Target, a bacterial maltose/galactoside acetyltransferase domain-containing protein: MNTESFITEMNSGKKVVCGSDVHQHMGKLSQEAMKITSRINCGYHEPQEIRELFSILTGQKIDESFGLFPPFYTDCGKNIHIGKHIFINGGCQFQDQGGIYIGDGTFIGPMVVLATLNHEQDPKRRGELIPKPIHIGKNVWIGAHATVLQGVTVGDGAIIAAGAVVTKDIPSGVIVGGVPAKMIKQIPANQEVGLSYKSF

Starting design, an 86-residue minibinder: SSLRDVIRELIRQSESPAVQAALRQMLAEVEAAGDDDDDDEVEDVVNRAIELDDVDQVNILIRYRDARGQVRHQALEEPVPRRRRH

Co-folded model of the target and the binder:
């Protein structure tokens, strides 16, 4: 099994059976990812070197606008898909085997967790893993220490307040918060309520 | 606009002492880094705040190009208390 076929299997959403070829390859990719994240997380790196290491980790060409503050953690790396003008603050952990997709201009706050795997609820099958993707739209702001669970789609321009746990899809242009996250307010289409942006 | 000028303007615009203090620290670190040149070119600024119960949450991100042409970021995410100010 190679990385391409592994990603195809993960994206199919099929359960991962303990001891299967898919499960064994998942472990191999996790070890390979840790080698790269250990380089990202150790010592100081100039922004260009961070982009180069993240490109190796993800297998994606990384746009020069990308910013990441270490540390960064991932369980695979190869199922992370990001657009342009992305910023990822320090301490984030992406469990990406099920697929993580992040649209242009999105900011990920510090200590954010994106988790695409879950365990089978039946105790007799607890070793089985269920992958579901996370889709984050354009110009989203995910606040510090937020968690986004598997299968969630976050609409463009949404804001996830700090500390929130997101368990369900979030519409475009809303602010959510809490555990579980609930809508706090809508952002007006022609005005950002409680927000300011200034180009200098 | 230079990075230092943008940070100074963000300080002037802020109504939060905690945000001003964090931005002043950011400015001090930028000045201490030894890049005395105002050639840093700011390409994008995000300055967002949301109101929650007794805390505002602030997100400031500055994307800029340094004198060597490398894209860099300055970021600030702060919870800002609104009550019990003395």
């Amino acid at each position: 099994m190679n990385t391409e076929s592994f990603i195809t299997e993960m994206n199919s959403g099929k359960k991962v059976v303990c001891g299967s070829d898919v499960h064994q390859h998942m472990g191999k990719l996790s070890q390979e990812a840790m080698k790269i994240t250990s380089r990202i997380n150790c010592g100081y790196h100039e922004p260009q070197e961070i982009r180069e290491l993240f490109s190796i980790l993800t297998g994606q060409k990384i746009d020069e606008s990308f910013g990441l503050f270490p540390p960064f953690y991932t369980d695979c790396g190869k199922n992370i898909h990001i657009g342009k003008h992305i910023f990822i603050n320090g301490g984030c952990q992406f469990q990406d085997q099920g697929g993580i997709y992040i649209g242009d201009g999105t900011f990920i706050g510090p200590m954010v967790v994106l988790a695409t795997l879950n365990h089978e609820q039946d105790p007799k099958r607890r070793g089985e893993l269920i992958p579901k993707p996370i889709h984050i739209g354009k110009n989203v702001w995910i606040g510090a220490h937020a968690t986004v669970l598997q299968g969630v789609t976050v609409g463009d321009g949404a804001i996830i307040a700090a500390g929130a746990v997101v368990t369900k899809d979030i519409p475009s242009g809303v602010i959510v918060g809490g555990v579980p996250a609930k809508m706090i307010k809508q952002i007006p289409a022609n005005q950002e309520v409680g927000l300011s942006y200034k180009s200098f | 606009s230079s990075l230092r000028d943008v940070i100074r303007e963000l300080i002037r615009q802020s109504e939060s002492p905690a945000v001003q203090a964090a931005l002043r620290q950011m400015l001090a670190e930028v000045e201490a880094a030894g890049d005395d040149d105002d050639d840093d070119e700011v390409e994008d600024v995000v300055n967002r705040a949301i109101e929650l119960d007794d805390v505002d949450q602030v997100n400031i991100l500055i994307r800029y190009r340094d004198a060597r042409g490398q894209v860099r970021h300055q970021a600030l995410e702060e919870p800002v208390p609104r009550r019990r100010r003395h």

The binder's three strands lay across target Phe87, Phe107, Trp141 and Ile159, with polar contacts at target Glu46 and Glu64. Its first helix touched the target's terminal Phe200. All structures and binding outcomes here were computed, not measured. Each step edited the template, the best design so far, and every edited residue is the binder's.

## Step 1: Ala49Val, Leu52Ile, Asn59Leu

On strand 1, Ala49 had no steady contact and Leu52 touched target Ile184; on strand 2, Asn59 met target Trp141. Predicted binding improved, and this became the template. Val49 and Ile52 behaved like their predecessors, while Leu59 added target Phe107. Leucine probably suited this aromatic patch better than an amide.

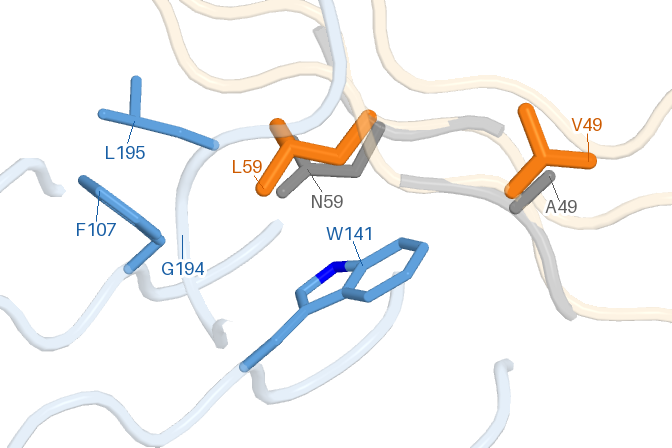
Asn59Leu and Ala49Val with target Phe107 and Trp141 (old side chains gray, new orange, target blue). Dashes in these pictures mark polar contacts in a single prediction; only those that persist from model to model count as bonds in the text.

## Step 2: Leu10Thr, Val71Glu, Ala75Ser

Helix residue Leu10 grazed target Phe200. On strand 3, Val71 grazed target Pro47, Arg51 and Glu64, and Ala75 rested on target Phe69 and Phe87. The variant scored far below the template, with no reliable placement. Making three nonpolar positions polar may have cost hydrophobic packing.

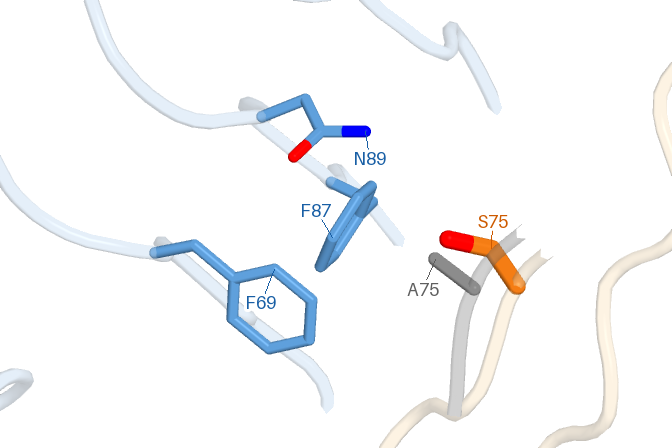
Ala75Ser, overlaid on the earlier pose, with target Phe69 and Phe87.

## Step 3: Ser14Ala, Asn47Ala, Pro79Ile

Loop residue Ser14 and strand residue Pro79 lacked steady contacts; Asn47, on strand 1, brushed target Gly194. The model rated this variant more likely to bind, and it became the template. Ala47 settled against target Leu195, Ala14 brushed that leucine, and Ile79 brushed target Ala162. Small nonpolar groups plausibly suited the target's tail.

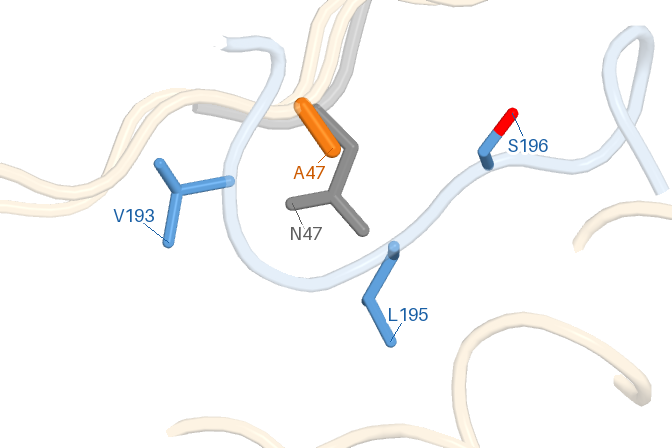
Asn47Ala with target Val193 and Leu195.

## Step 4: Leu59Phe, Gln70His, Glu77Ile

Leu59 touched target Phe107 and Trp141. On strand 3, Gln70 hydrogen-bonded to target Glu46 and the Gln48 backbone, and Glu77 to target Asn89 and Trp141. Predicted binding was reduced. Phe59 gained no partners, His70 lost contact, and Ile77 only leaned on target Pro110. The missing hydrogen bonds may have contributed.

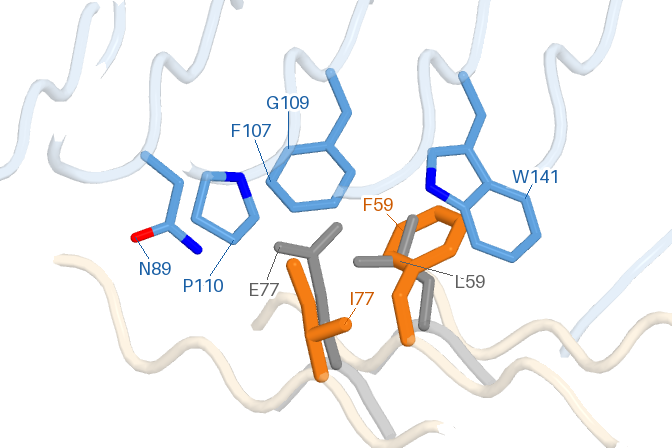
Glu77Ile and Leu59Phe with target Asn89, Phe107, Pro110 and Trp141.

## Step 5: Ser1Ala, Gln57Glu, Glu77Arg

Ser1 brushed target Tyr197, Gln57 on strand 2 lay against target Ala161 and Ala162, and Glu77 bonded to target Asn89 and Trp141. This variant scored below the template. Ala1 lost contact, Glu57 kept a hydrogen bond to the target Ala162 backbone, and Arg77 moved to target Ala144. As in step 4, removing the acid at 77 possibly hurt.

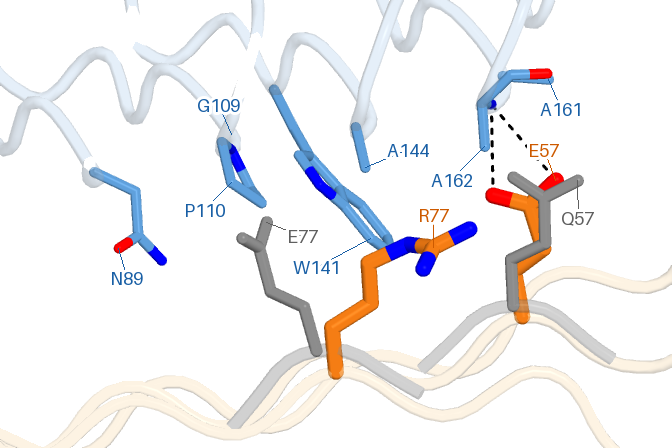
Gln57Glu and Glu77Arg with target Asn89, Ala144 and Ala162.

## Step 6: Ile52Arg, Val58Lys, Arg72Gln

Ile52 touched target Ala161 and Ile184, Val58 on strand 2 grazed target Trp141, and Arg72 on strand 3 formed a salt bridge with target Glu46. Predicted binding fell sharply. Arg52 and Lys58 made only glancing contacts, Gln72 lost the bridge, and binder Gln70 also released Glu46. Likely costs were the lost charge pair and new charges beside hydrophobic surface.

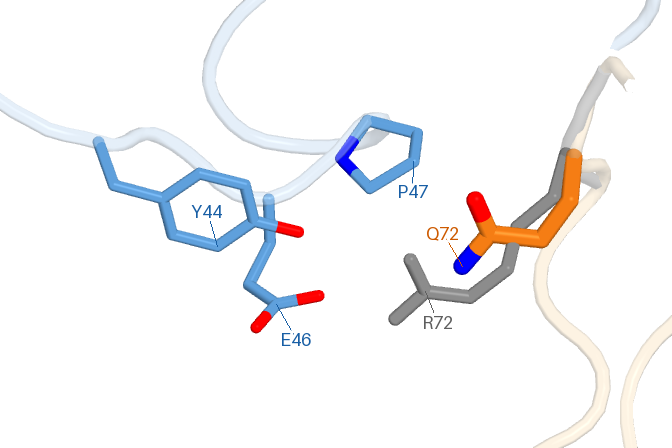
Arg72Gln with target Glu46 and Pro47.

## Step 7: Val49Trp, Arg63Asn, Arg72Met

Val49 brushed target Val193, Arg63 on strand 2 touched target Ser65, and Arg72 paired with target Glu46. By the model, binding became far less likely. No dependable pose emerged; methionine could not replace the salt bridge, and tryptophan may have crowded the target's tail.

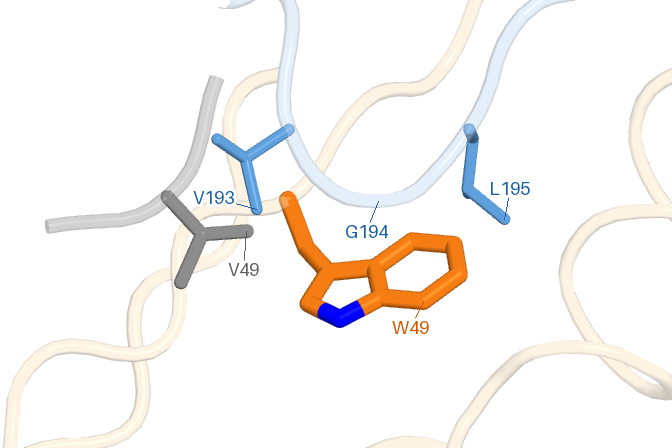
Val49Trp, overlaid on the earlier pose, with target Val193 and Leu195.

## Step 8: Ser1Phe, Ile50Met, Leu59Tyr

Ser1 brushed target Tyr197. Ile50, on strand 1, sat among target Trp141, Ile159, Ala161 and Ile175, and Leu59 against target Phe107 and Trp141. The result scored far below the template. Phe1 reached target Ser199 and Phe200, and Met50 and Tyr59 kept the same partners, but binder Gln70 and Glu77 lost hydrogen bonds. Longer central side chains may have disturbed the fit.

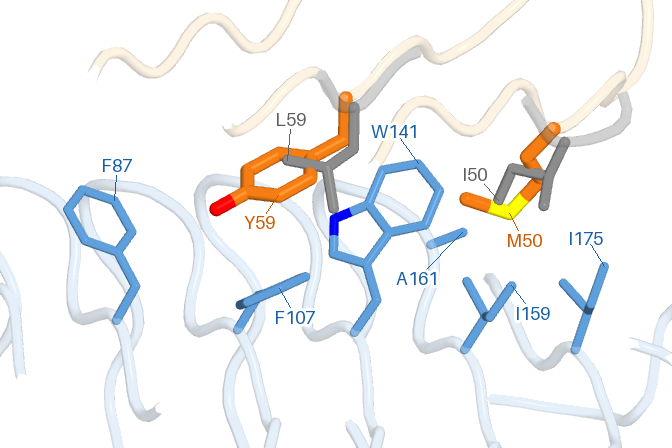
Ile50Met and Leu59Tyr with target Phe107, Trp141 and Ile159.

## Step 9: Ile50Ala, Ile60Val, Glu78Met

Ile50 occupied that same hydrophobic patch, Ile60 on strand 2 grazed target Leu195, and Glu78 on strand 3 had no steady contact. The variant scored above the template and replaced it. Ala50 kept target Trp141 and Ile159, and Met78 stayed clear. Val60 met target Phe200, as did binder Leu10 and Ala14, while binder Glu15 hydrogen-bonded to target Ser199. Trimming side chains perhaps let the tail nestle in.

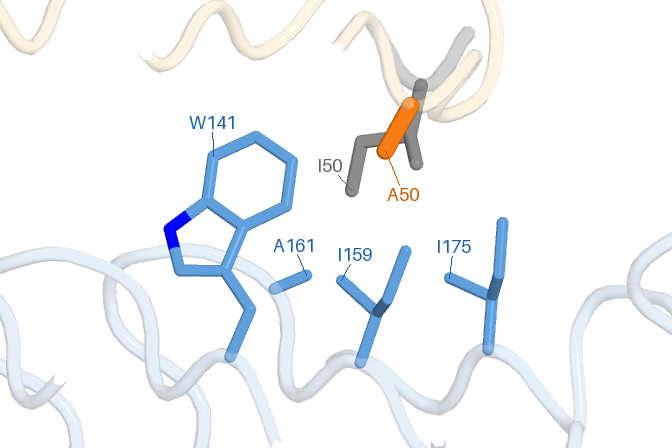
Ile50Ala with target Trp141, Ile159, Ala161 and Ile175.

## Step 10: Ala14Val, Val60Ile, Val71Trp

Ala14 and Val60 touched target Phe200. Val71 touched target Glu64 and made a backbone hydrogen bond to target Arg51. Predicted binding was reduced. Trp71 lay on target Glu64 and Ser65 without that bond, and Val14 and Ile60 both lost Phe200, suggesting little spare room around its ring.

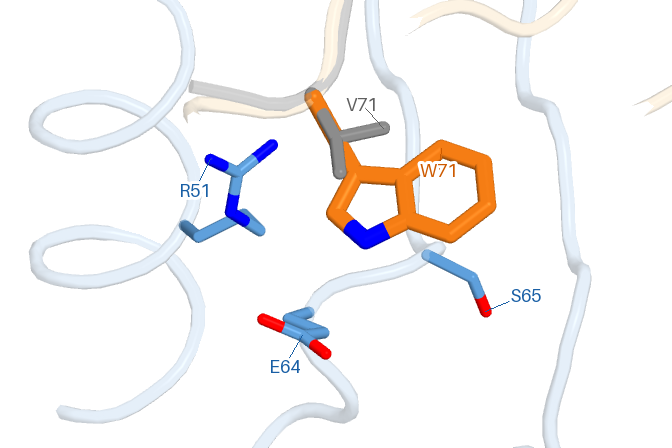
Val71Trp with target Arg51, Glu64 and Ser65.

## Step 11: Arg48Thr, Ile52Glu, Val58Ile

Arg48, on strand 1, lay on target Trp141, Ile52 on target Ala161 and Ile184, and Val58 on target Phe200. The model judged this variant less likely to bind. Thr48 and Ile58 kept their partners, while Glu52 lost Ala161. As in step 6, a charge at 52 probably suited its nonpolar surroundings poorly.

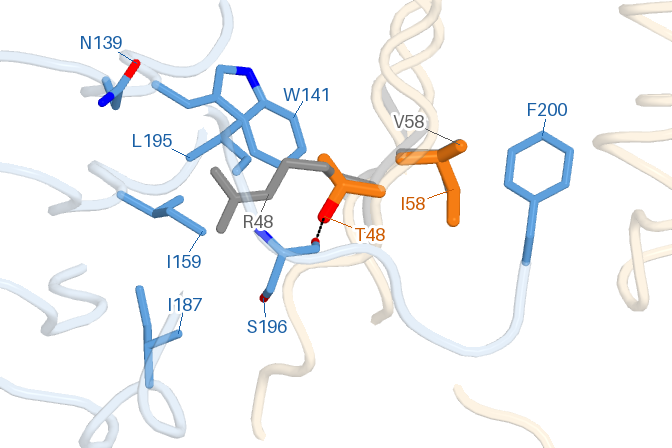
Arg48Thr and Val58Ile with target Trp141 and Phe200.

## Step 12: Leu10Lys, Ala14Leu, Val58Lys

All three original residues touched target Phe200, and Leu10 also met target Tyr197. Predicted binding was greatly reduced. The pose shifted, and none of the replacements held a steady contact. Two charges and extra bulk likely spoiled the hydrophobic cradle for Phe200.

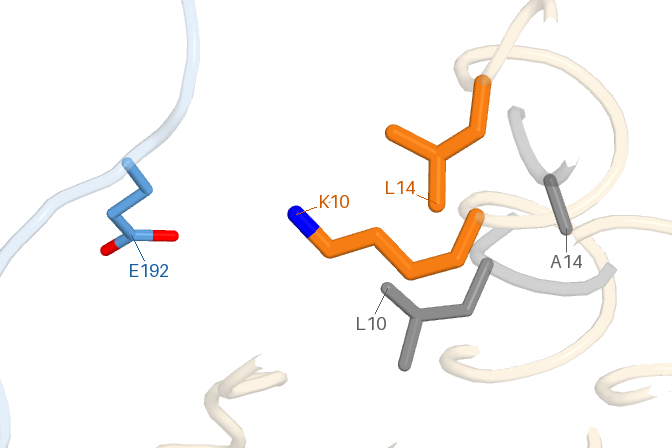
Leu10Lys and Ala14Leu near target Glu192, with the old binder overlaid on the new pose.

## Step 13: Val42Ile, Ala47Arg, Arg65Gln

Val42, on strand 1, had no steady contact, Ala47 touched target Phe200, and Arg65 on strand 2 formed a salt bridge with target Glu64. The variant scored far below the template and could not be placed reliably. Glutamine removed the bridging charge, and arginine may have obstructed Phe200.

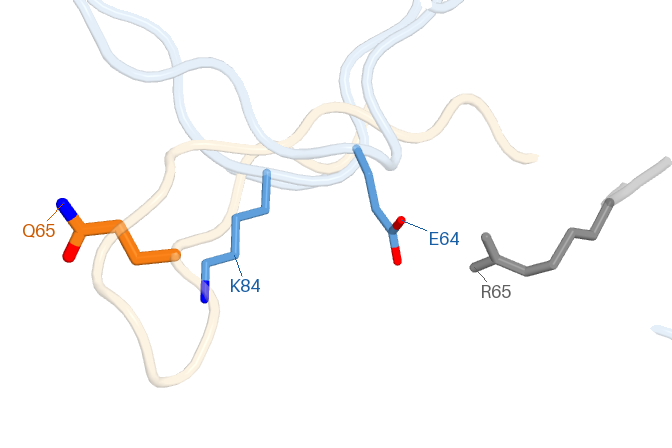
Arg65Gln, overlaid on the earlier pose, with target Glu64 and Lys84.

## Step 14: Leu10Tyr, Glu15Tyr, Glu77Asp

Leu10 touched target Tyr197 and Phe200, loop residue Glu15 bonded to target Ser199, and Glu77 to target Asn89. Predicted binding was essentially unchanged, so the template stayed. Tyr10 kept Phe200, Tyr15 lost contact, and Asp77 leaned on target Pro110. New contacts, including a salt bridge from binder Arg68 to target Glu46, may have offset the lost hydrogen bonds.

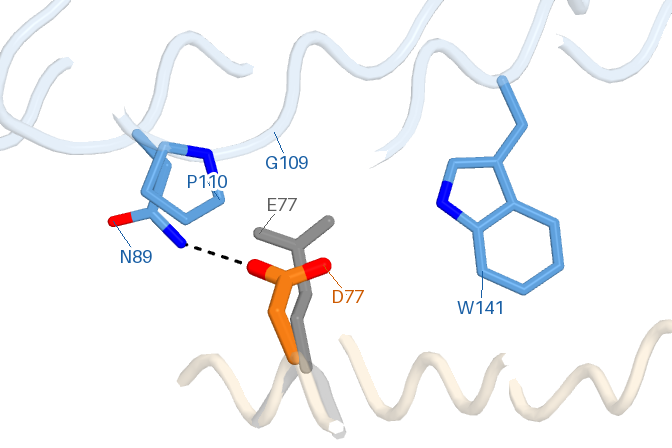
Glu77Asp with target Asn89 and Pro110.

## Step 15: Val42Asp, Arg48Phe, Leu59Tyr

Val42 lacked steady contact, Arg48 and Leu59 flanked target Trp141, and Leu59 also met target Phe107. Predicted binding dropped steeply, and the model found no trustworthy pose. Two new rings may have crowded Trp141; every variant with an aromatic at 59 had lost ground.

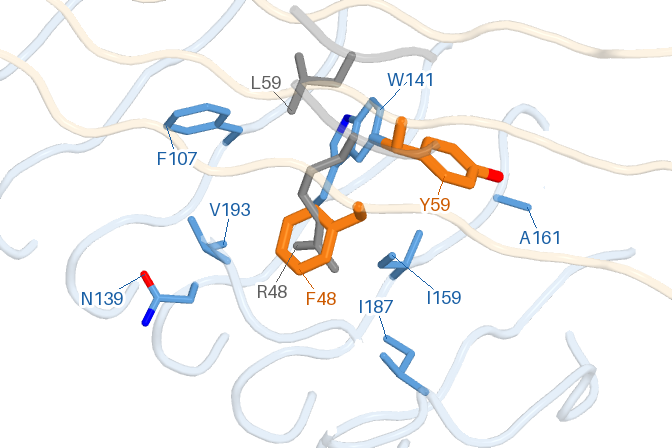
Arg48Phe and Leu59Tyr with target Phe107 and Trp141.

## The resulting design

The best design came from step 9 and also carried the edits of steps 1 and 3. It scored far above the start, with a confidently modelled interface.

Final sequence: SSLRDVIRELIRQAESPAVQAALRQMLAEVEAAGDDDDDDEVEDVVARVAEIDDVDQVLVLIRYRDARGQVRHQALEMIVPRRRRH

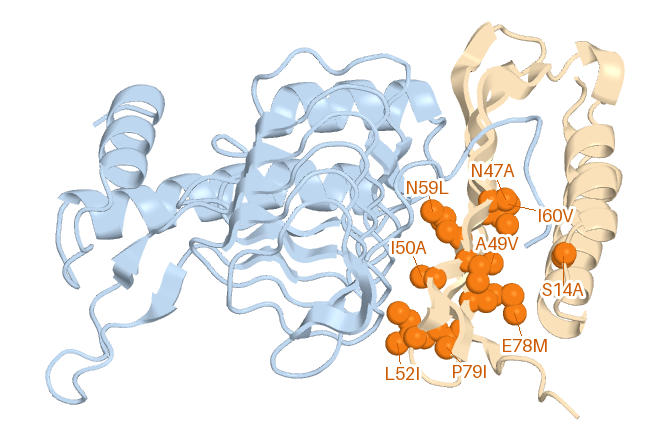
The final complex, target pale blue and binder pale orange, with side chains changed from the start as orange spheres.

## What the target wants

Edits came in threes, so preferences at single positions remain inferences. The predictions favored aliphatic side chains over the target's hydrophobic face: binder Ala50, Ile52, Leu59, Leu61 and Ala75 against target Phe69, Phe87, Phe107, Trp141, Ile159 and Ile184. Target Phe200 was best held by small nonpolar residues at binder 14, 47, 49, 58 and 60, with leucine, or possibly tyrosine, at 10.

At the polar edge, the predictions favored binder Arg65 opposite target Glu64, Gln70 and Arg72 opposite target Glu46, and an acid at 77 near target Asn89. They argued against rings at binder 59, extra bulk or charge around target Phe200, charges at binder 52, and removal of either bridging arginine.